A minibinder against a four helix bundle protein from the Parcubacteria group

The binder covers a helical surface on its target, a four helix bundle protein from the Parcubacteria group. Valine, isoleucine and leucine side chains lie there among charged and polar ones. All structures and binding effects described here come from computation, not experiment.

Target sequence: MNEFRFLEWSVYRDAKLVVKEIHGIIEHFPQKFKYSLGDQISRSSISIVLNIAEGSGKYSDHELNRYFNISLGSVNETVAALDLAKDNSLILEDQFNDLLGKLVSISKQLGGFKKKIAAD

Starting binder, 79 residues: QKLESLDFRAAQEALAFLIINDFGFIDEDKKKKAIKIIEKLSDDKEVIEELKKLSPKEFLRFLMDKFFKDDFKDFFKSQ

This is the structural model for those sequences.
């Protein structure tokens, strides 16, 4: 149904899985970081998903694209915060690289979606 | 109004729960579980009562709107 069309989008499913993985990782942060850097990572990753969903409900491709741009910004924020977590030994380099690959895939999917909308 | 006083961390944690549990199929059970998360992080009984009155779709819409409104405040608190 058009009301919830984002449910069928691979980028939405992929973003949800990243939020789940991040939430599990933050659960194990020391208290010093859980409510600071952890909270920041959580918020930016949630923003990825919510902006995809919000954009899907818009009637115009222009408004949809605006929310996808916000989601892309949130992907960048999430990568930067995860890099800081790595630098603080809160996650292993392998964990960072795994999440980075997933976030890059989401970024490419959002970019591809935007190009499809602009061509149409 | 009463709903606007909801703590932003409580809203954020409720949203994380809903996202992880597929909020696209929001129902009364998921709403009730999300409200229990809010109750652990906020003791504002008036807000809790108002949240219970919302339909599942209204509840989700409210949380999303609150997240978008309060995002800037959370950024400053995280510094």
């Amino acid at each position: 149904m058009n009301e919830f069309r984002f449910l069928e989008w691979s980028v939405y499913r992929d973003a949800k899985l990243v939020v789940k993985e991040i939430h599990g990782i933050i659960e194990h942060f020391p208290q010093k970081f859980k409510y600071s850097l952890g909270d920041q990572i959580s918020r930016s990753s949630i923003s990825i998903v919510l902006n995809i969903a919000e954009g899907s409900g818009k009637y115009s491709d222009h408004e949809l694209n605006r929310y996808f741009n916000i989601s892309l910004g949130s992907v960048n924020e999430t990568v930067a915060a995860l890099d800081l977590a790595k630098d603080n030994s809160l996650i292993l380099e392998d964990q960072f690289n795994d999440l980075l690959g997933k976030l890059v895939s989401i970024s490419k999917q959002l970019g591809g979606f935007k190009k499809k909308i602009a061509a149409d | 109004q009463k709903l606007e006083s909801l703590d932003f961390r409580a809203a954020q944690e409720a949203l994380a729960f809903l996202i992880i549990n597929d909020f696209g199929f929001i129902d009364e059970d998921k709403k009730k579980k999300a409200i229990k998360i809010i109750e652990k992080l906020s003791d504002d009984k008036e807000v809790i009562e108002e949240l219970k009155k919302l339909s599942p779709k209204e509840f989700l819409r409210f949380l999303m709107d609150k997240f978008f409104k309060d995002d800037f405040k959370d950024f400053f608190k995280s510094q």

The binder meets this surface mainly through its first helix, the following loop and its fourth helix. Each step modifies the parent, meaning the best design so far, and is compared with it.

The first step, Ile19Ala, is predicted to be very harmful. In the parent, this first-helix isoleucine rests against target Lys16, Val19, Ile46, Val49 and Leu50. With alanine, the binder cannot be placed reliably, probably because a methyl group leaves too much of this largely hydrophobic patch uncovered.

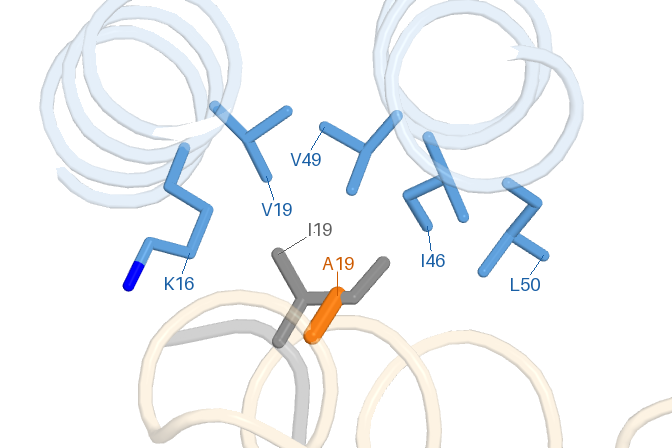
Ile19Ala, with the old side chain in gray, the new one in orange, and target Lys16, Val19, Ile46, Val49 and Leu50 in blue. These views use one predicted model apiece and draw its polar contacts as dashes; the text follows the consensus of the predictions, so the two can differ.

Asp71Ala leaves predicted affinity about the same. The fifth-helix aspartate forms a salt bridge with target Arg43, whereas alanine makes no lasting contact. That ion pair apparently contributes little, and the parent is retained.

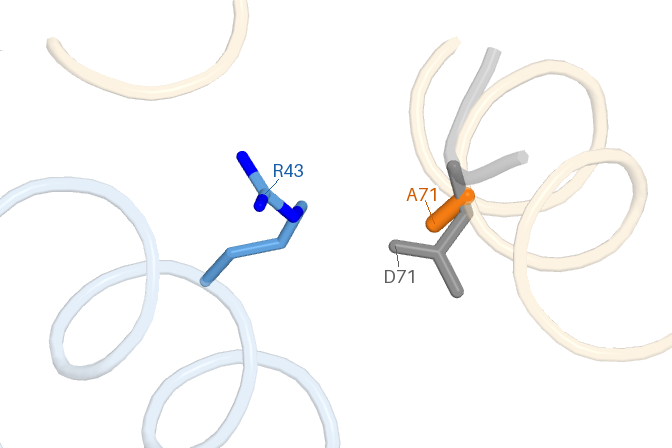
Asp71Ala beside target Arg43.

With Ile20Tyr, predicted binding is much weaker. The first-helix isoleucine lies against target Lys20 and His23, while the variant has no dependable binding arrangement. A long, rigid aromatic side chain may not fit where the helices meet.

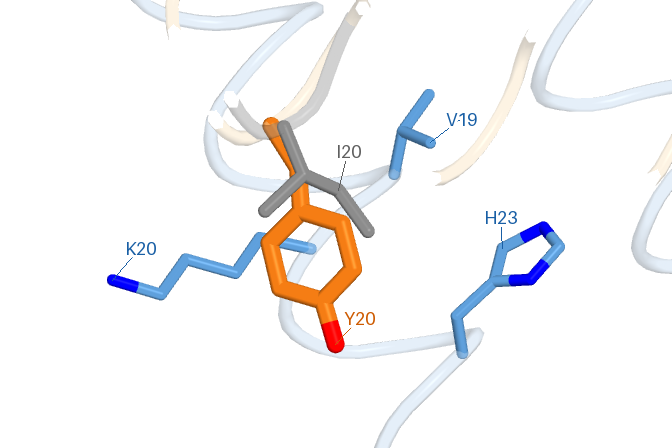
Ile20Tyr with target Val19, Lys20 and His23.

With Gly24Glu, predicted binding is stronger. The loop glycine only grazes target Phe4, Leu7 and Tyr12. Glutamate lies against Leu7, hydrogen-bonds to Tyr12 and forms a salt bridge with target Lys16. These gains seem to outweigh a lost contact between binder Phe23 and target Phe6. This variant becomes the parent.

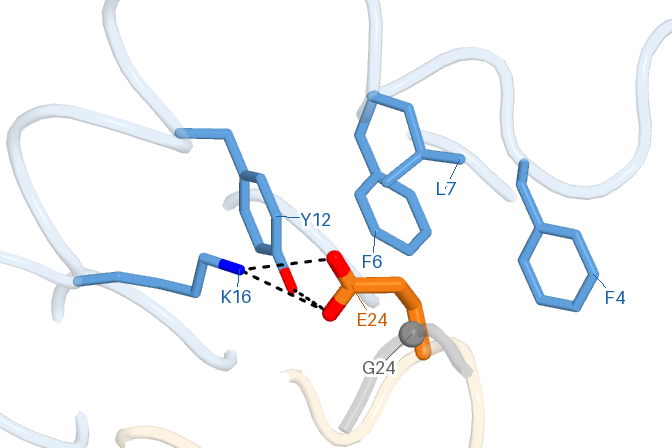
Gly24Glu with target Phe4, Phe6, Leu7, Tyr12 and Lys16.

Combining Asp7Ser, Gln12Glu, Phe23Pro and Phe76Glu gives a design far inferior by the score. In the parent, Asp7 has no regular partner, Gln12 hydrogen-bonds to target Ser42 and the Asp39 backbone, Phe23 covers target Tyr12, Val49 and Leu50, and Phe76 touches target Gln40. The variant cannot be positioned with confidence. Glutamate near Asp39 could be repelled, and proline could distort the loop, but neither effect is isolated.

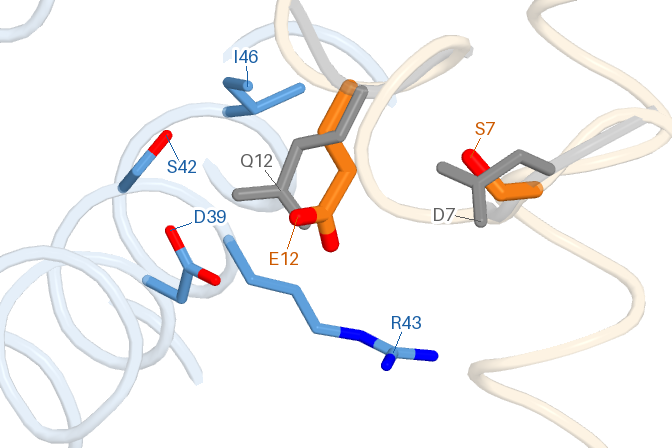
Gln12Glu and Asp7Ser, with target Asp39, Ser42, Arg43 and Ile46.

The next step brings Glu24Tyr, Met64Val, Phe67Glu and Lys77Ile, and the modelled interaction gets weaker. The tyrosine reaches target Phe4 and Phe6 but gives up the polar bonds to Tyr12 and Lys16. On the fourth helix, Val64 loses target Leu50, and Glu67 pairs with target Arg43 while abandoning Ile46, Ser47 and Leu50. Binder position 77 stays unengaged. The binder shifts as well, and its new contacts appear not to repay those lost.

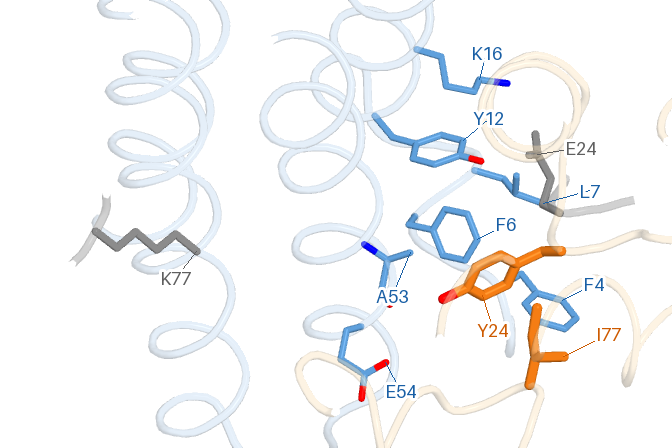
Glu24Tyr and Lys77Ile, with target residues including Phe4, Phe6, Tyr12 and Lys16.

When Gln12Leu, Ala16Ser, Arg61Lys and Asp70Ser are made together, predicted affinity decreases sharply. Binder Leu12 trades glutamine's hydrogen bonds for contact with target Ile46, while Ser16 hydrogen-bonds to target His23 but no longer meets Ile46. The replacements at 61 and 70 remove salt bridges to target Glu54 and Arg43, respectively. Binder Ile19 also loses target Lys16 and Val49, so the cost may be spread over several sites.

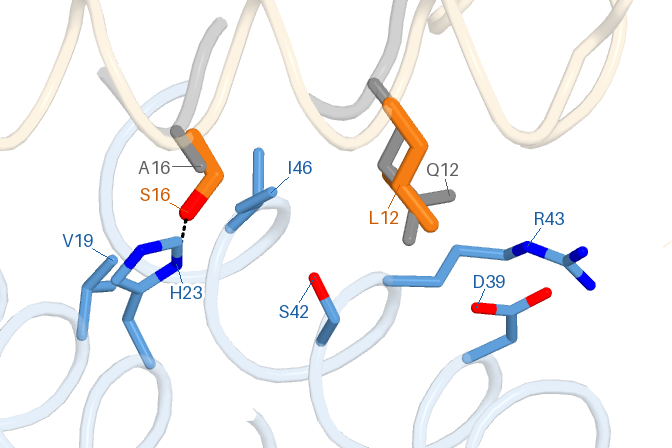
Gln12Leu and Ala16Ser, with target residues including His23, Asp39, Ser42 and Ile46.

Lys73Gln is predicted to be harmless, though it brings no clear gain. The fifth-helix lysine only brushes target Arg43, and glutamine holds no contact. Binder Asp74 acquires a salt bridge to Arg43, again suggesting that pairing this helix with that arginine matters little. The parent stays.

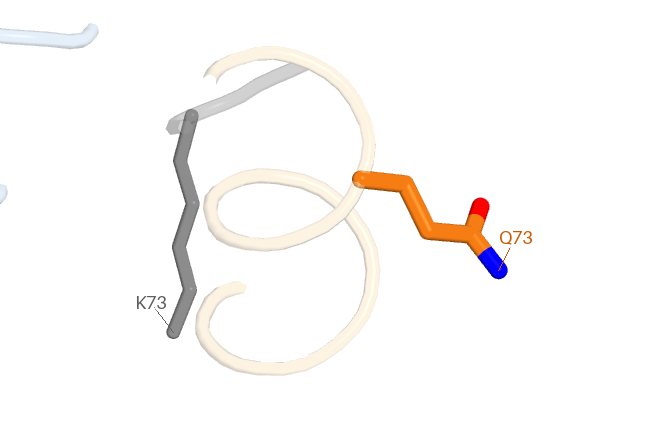
Lys73Gln, with the old binder overlaid on the new pose and no target residue close enough to draw.

Arg61Lys, now made alone, is inferior by the score. The fourth-helix arginine pairs with target Glu54, but lysine does not, and binder Met64 loses target Leu50. Since the charge is unchanged, arginine's longer reach and broad guanidinium group probably make the difference.

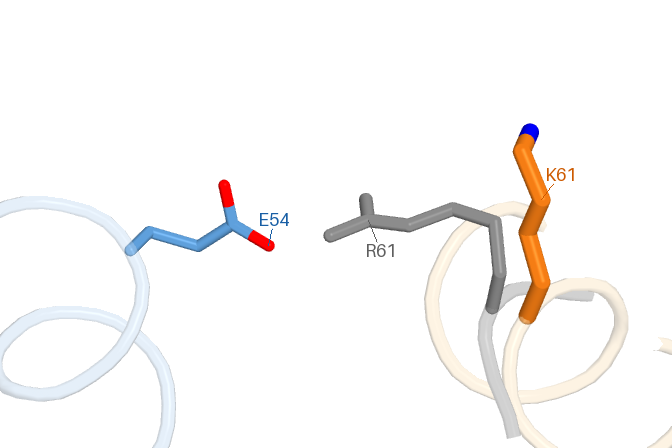
Arg61Lys beside target Glu54.

After Phe23Asn, Phe67Tyr, Lys73Leu and Phe76Tyr, the modelled interaction gets much weaker, and no reliable complex emerges. The parent's Phe23 and Phe67 both cover target Leu50 and its neighbours, while Lys73 skims target Arg43 and Phe76 meets target Gln40. Bringing an amide and a hydroxyl to the hydrophobic patch is a plausible cause, although the four replacements cannot be separated.

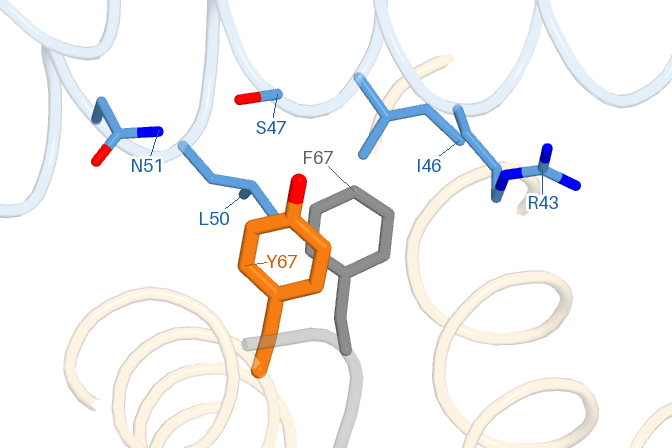
Phe67Tyr with target Arg43, Ile46, Ser47, Leu50 and Asn51.

The combination of Gln12Leu, Ile20Val, Lys30Asn and Asp70Ser is predicted to be harmful. Binder Leu12 again exchanges hydrogen bonds for nonpolar contact, and Ser70 again forfeits the bridge to target Arg43. Binder Val20 keeps target Lys20 but touches Val19 instead of His23, while binder position 30 remains uninvolved. Binder Met64 and Phe67 also lose target Leu50 and Arg43, respectively. The missing polar bonds may explain part of the decline.

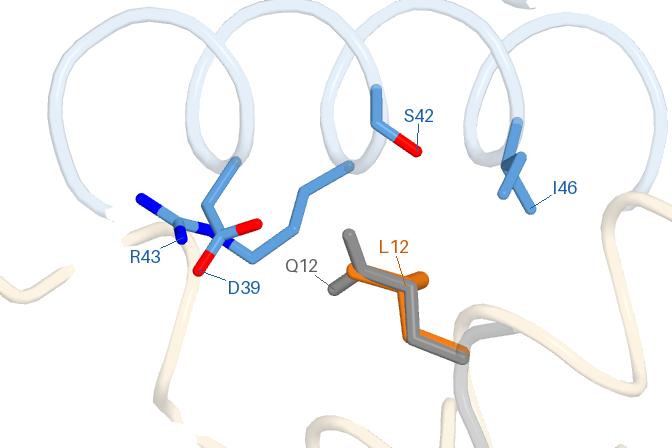
Gln12Leu with target Asp39, Ser42, Arg43 and Ile46.

With Leu15Phe, Arg61Gln, Asp70Leu and Phe72His, predicted affinity decreases greatly. In the parent, first-helix Leu15 just reaches target Leu50, Arg61 and Asp70 pair with target Glu54 and Arg43, and Phe72 has no regular target partner. The variant's placement is uncertain. Crowding by the new phenylalanine and removal of the charged groups could both contribute.

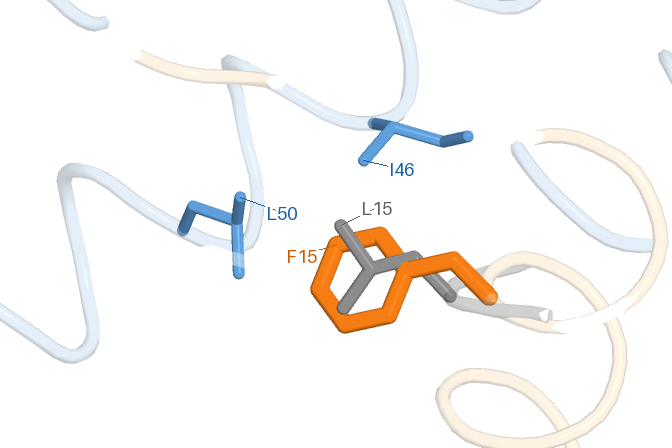
Leu15Phe with target Ile46 and Leu50.

With Phe8Leu, Phe23Met, Phe75Lys and Phe76Glu, predicted affinity increases. The loop methionine, flexible but still hydrophobic, keeps target Tyr12 and Leu50 while losing Val49. Binder Leu8 and Glu76 give up contacts with target Arg43 and Gln40, respectively, and position 75 has none before or after. The contacts do not explain the improvement, and no single replacement can take the credit. All four pass into the new parent.

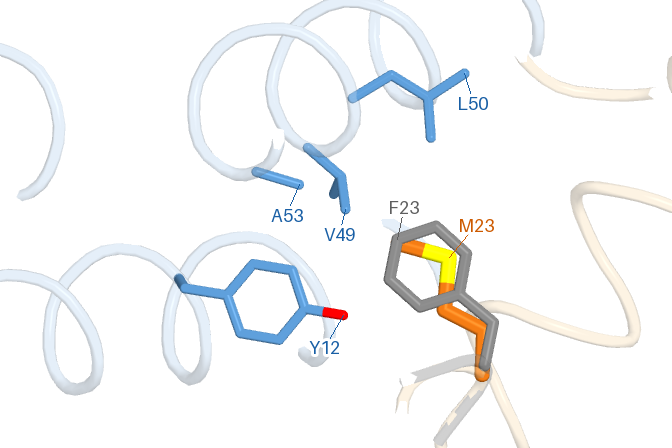
Phe23Met with target Tyr12, Val49, Leu50 and Ala53.

Asp65Lys makes predicted binding weaker. Neither side chain at this fourth-helix position holds a contact with the target, and binder Phe68 even gains one with target Asn51. The contacts leave the cost of this charge reversal unexplained.

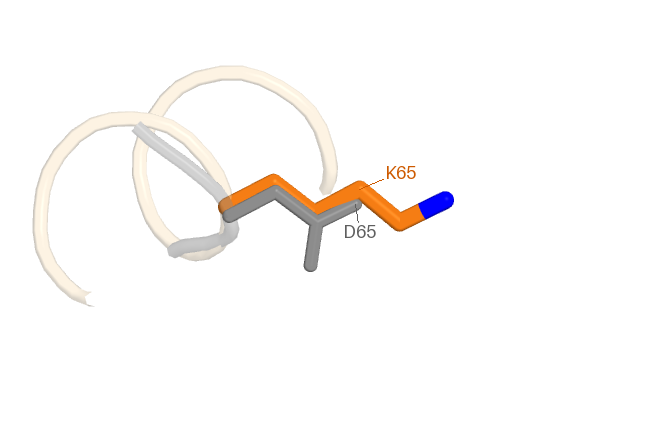
Asp65Lys, with no target residue near enough to draw.

Phe67Met is far inferior by the score. The ring spans target Ile46, Ser47 and Leu50, whereas methionine reaches only Leu50. Binder Leu8 gains target Arg43, but Gln12 loses a hydrogen bond to target Asp39, and Met23 and Glu24 lose packing against target Leu50 and Tyr12, respectively. The broad ring may help seat the whole interface.

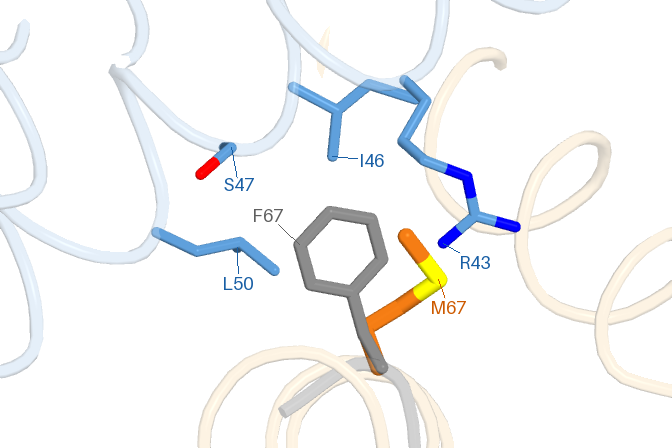
Phe67Met with target Arg43, Ile46, Ser47 and Leu50.

Together, Arg9Val, Asp22Gln, Met23Leu and Phe68Lys are predicted to be very harmful. The first two remove salt bridges to target Asp39 and Lys16, and binder Leu23 only skims the surface that methionine covers. Binder Lys68 pairs with target Glu54 but leaves Leu50. Binder Glu24 gains target Phe6, and Glu13 no longer sits near the like charge of target Asp39, yet these changes apparently cannot offset the losses.

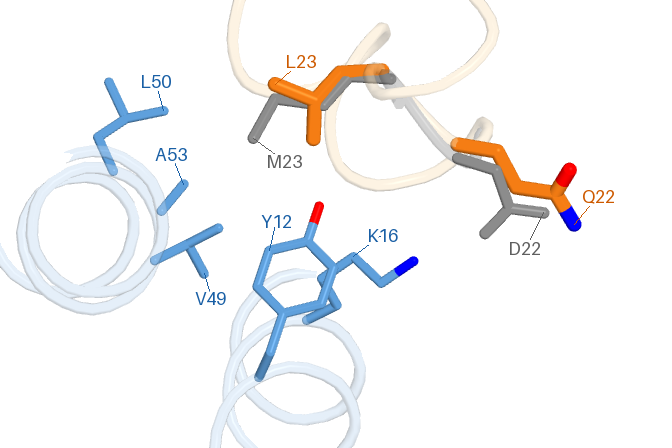
Met23Leu and Asp22Gln, with target Tyr12, Lys16, Val49, Leu50 and Ala53.

The best design carries Phe8Leu, Phe23Met, Gly24Glu, Phe75Lys and Phe76Glu. Its predicted binding is much stronger than that of the starting design, and its interface is modelled with confidence.

Final sequence: QKLESLDLRAAQEALAFLIINDMEFIDEDKKKKAIKIIEKLSDDKEVIEELKKLSPKEFLRFLMDKFFKDDFKDKEKSQ

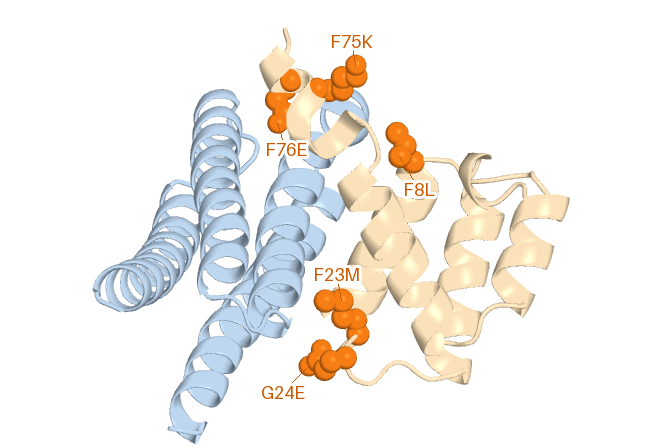
The final complex, with the target pale blue, the binder pale orange and side chains that differ from the start as orange spheres.

The predictions favor a binder that covers the target's hydrophobic patch around Ile46, Val49 and Leu50. Binder Ile19 and Phe67 are the clearest anchors, supplying branched bulk and a broad ring, with Met64, Phe68 and methionine or phenylalanine at 23 also lying on Leu50. At binder position 20, isoleucine is much preferred to tyrosine.

Around that patch, the predictions favor specific polar partners: binder Glu24 for target Tyr12 and Lys16, and binder Arg61 for target Glu54. Keeping binder Arg9, Gln12 and Asp22 also looks prudent, though the evidence comes only from combined replacements. Fifth-helix salt bridges to target Arg43 seem optional. The changes to avoid are shrinking the hydrophobic anchors, substituting lysine at 61 or 65 and, less certainly, putting polar groups on the hydrophobic patch.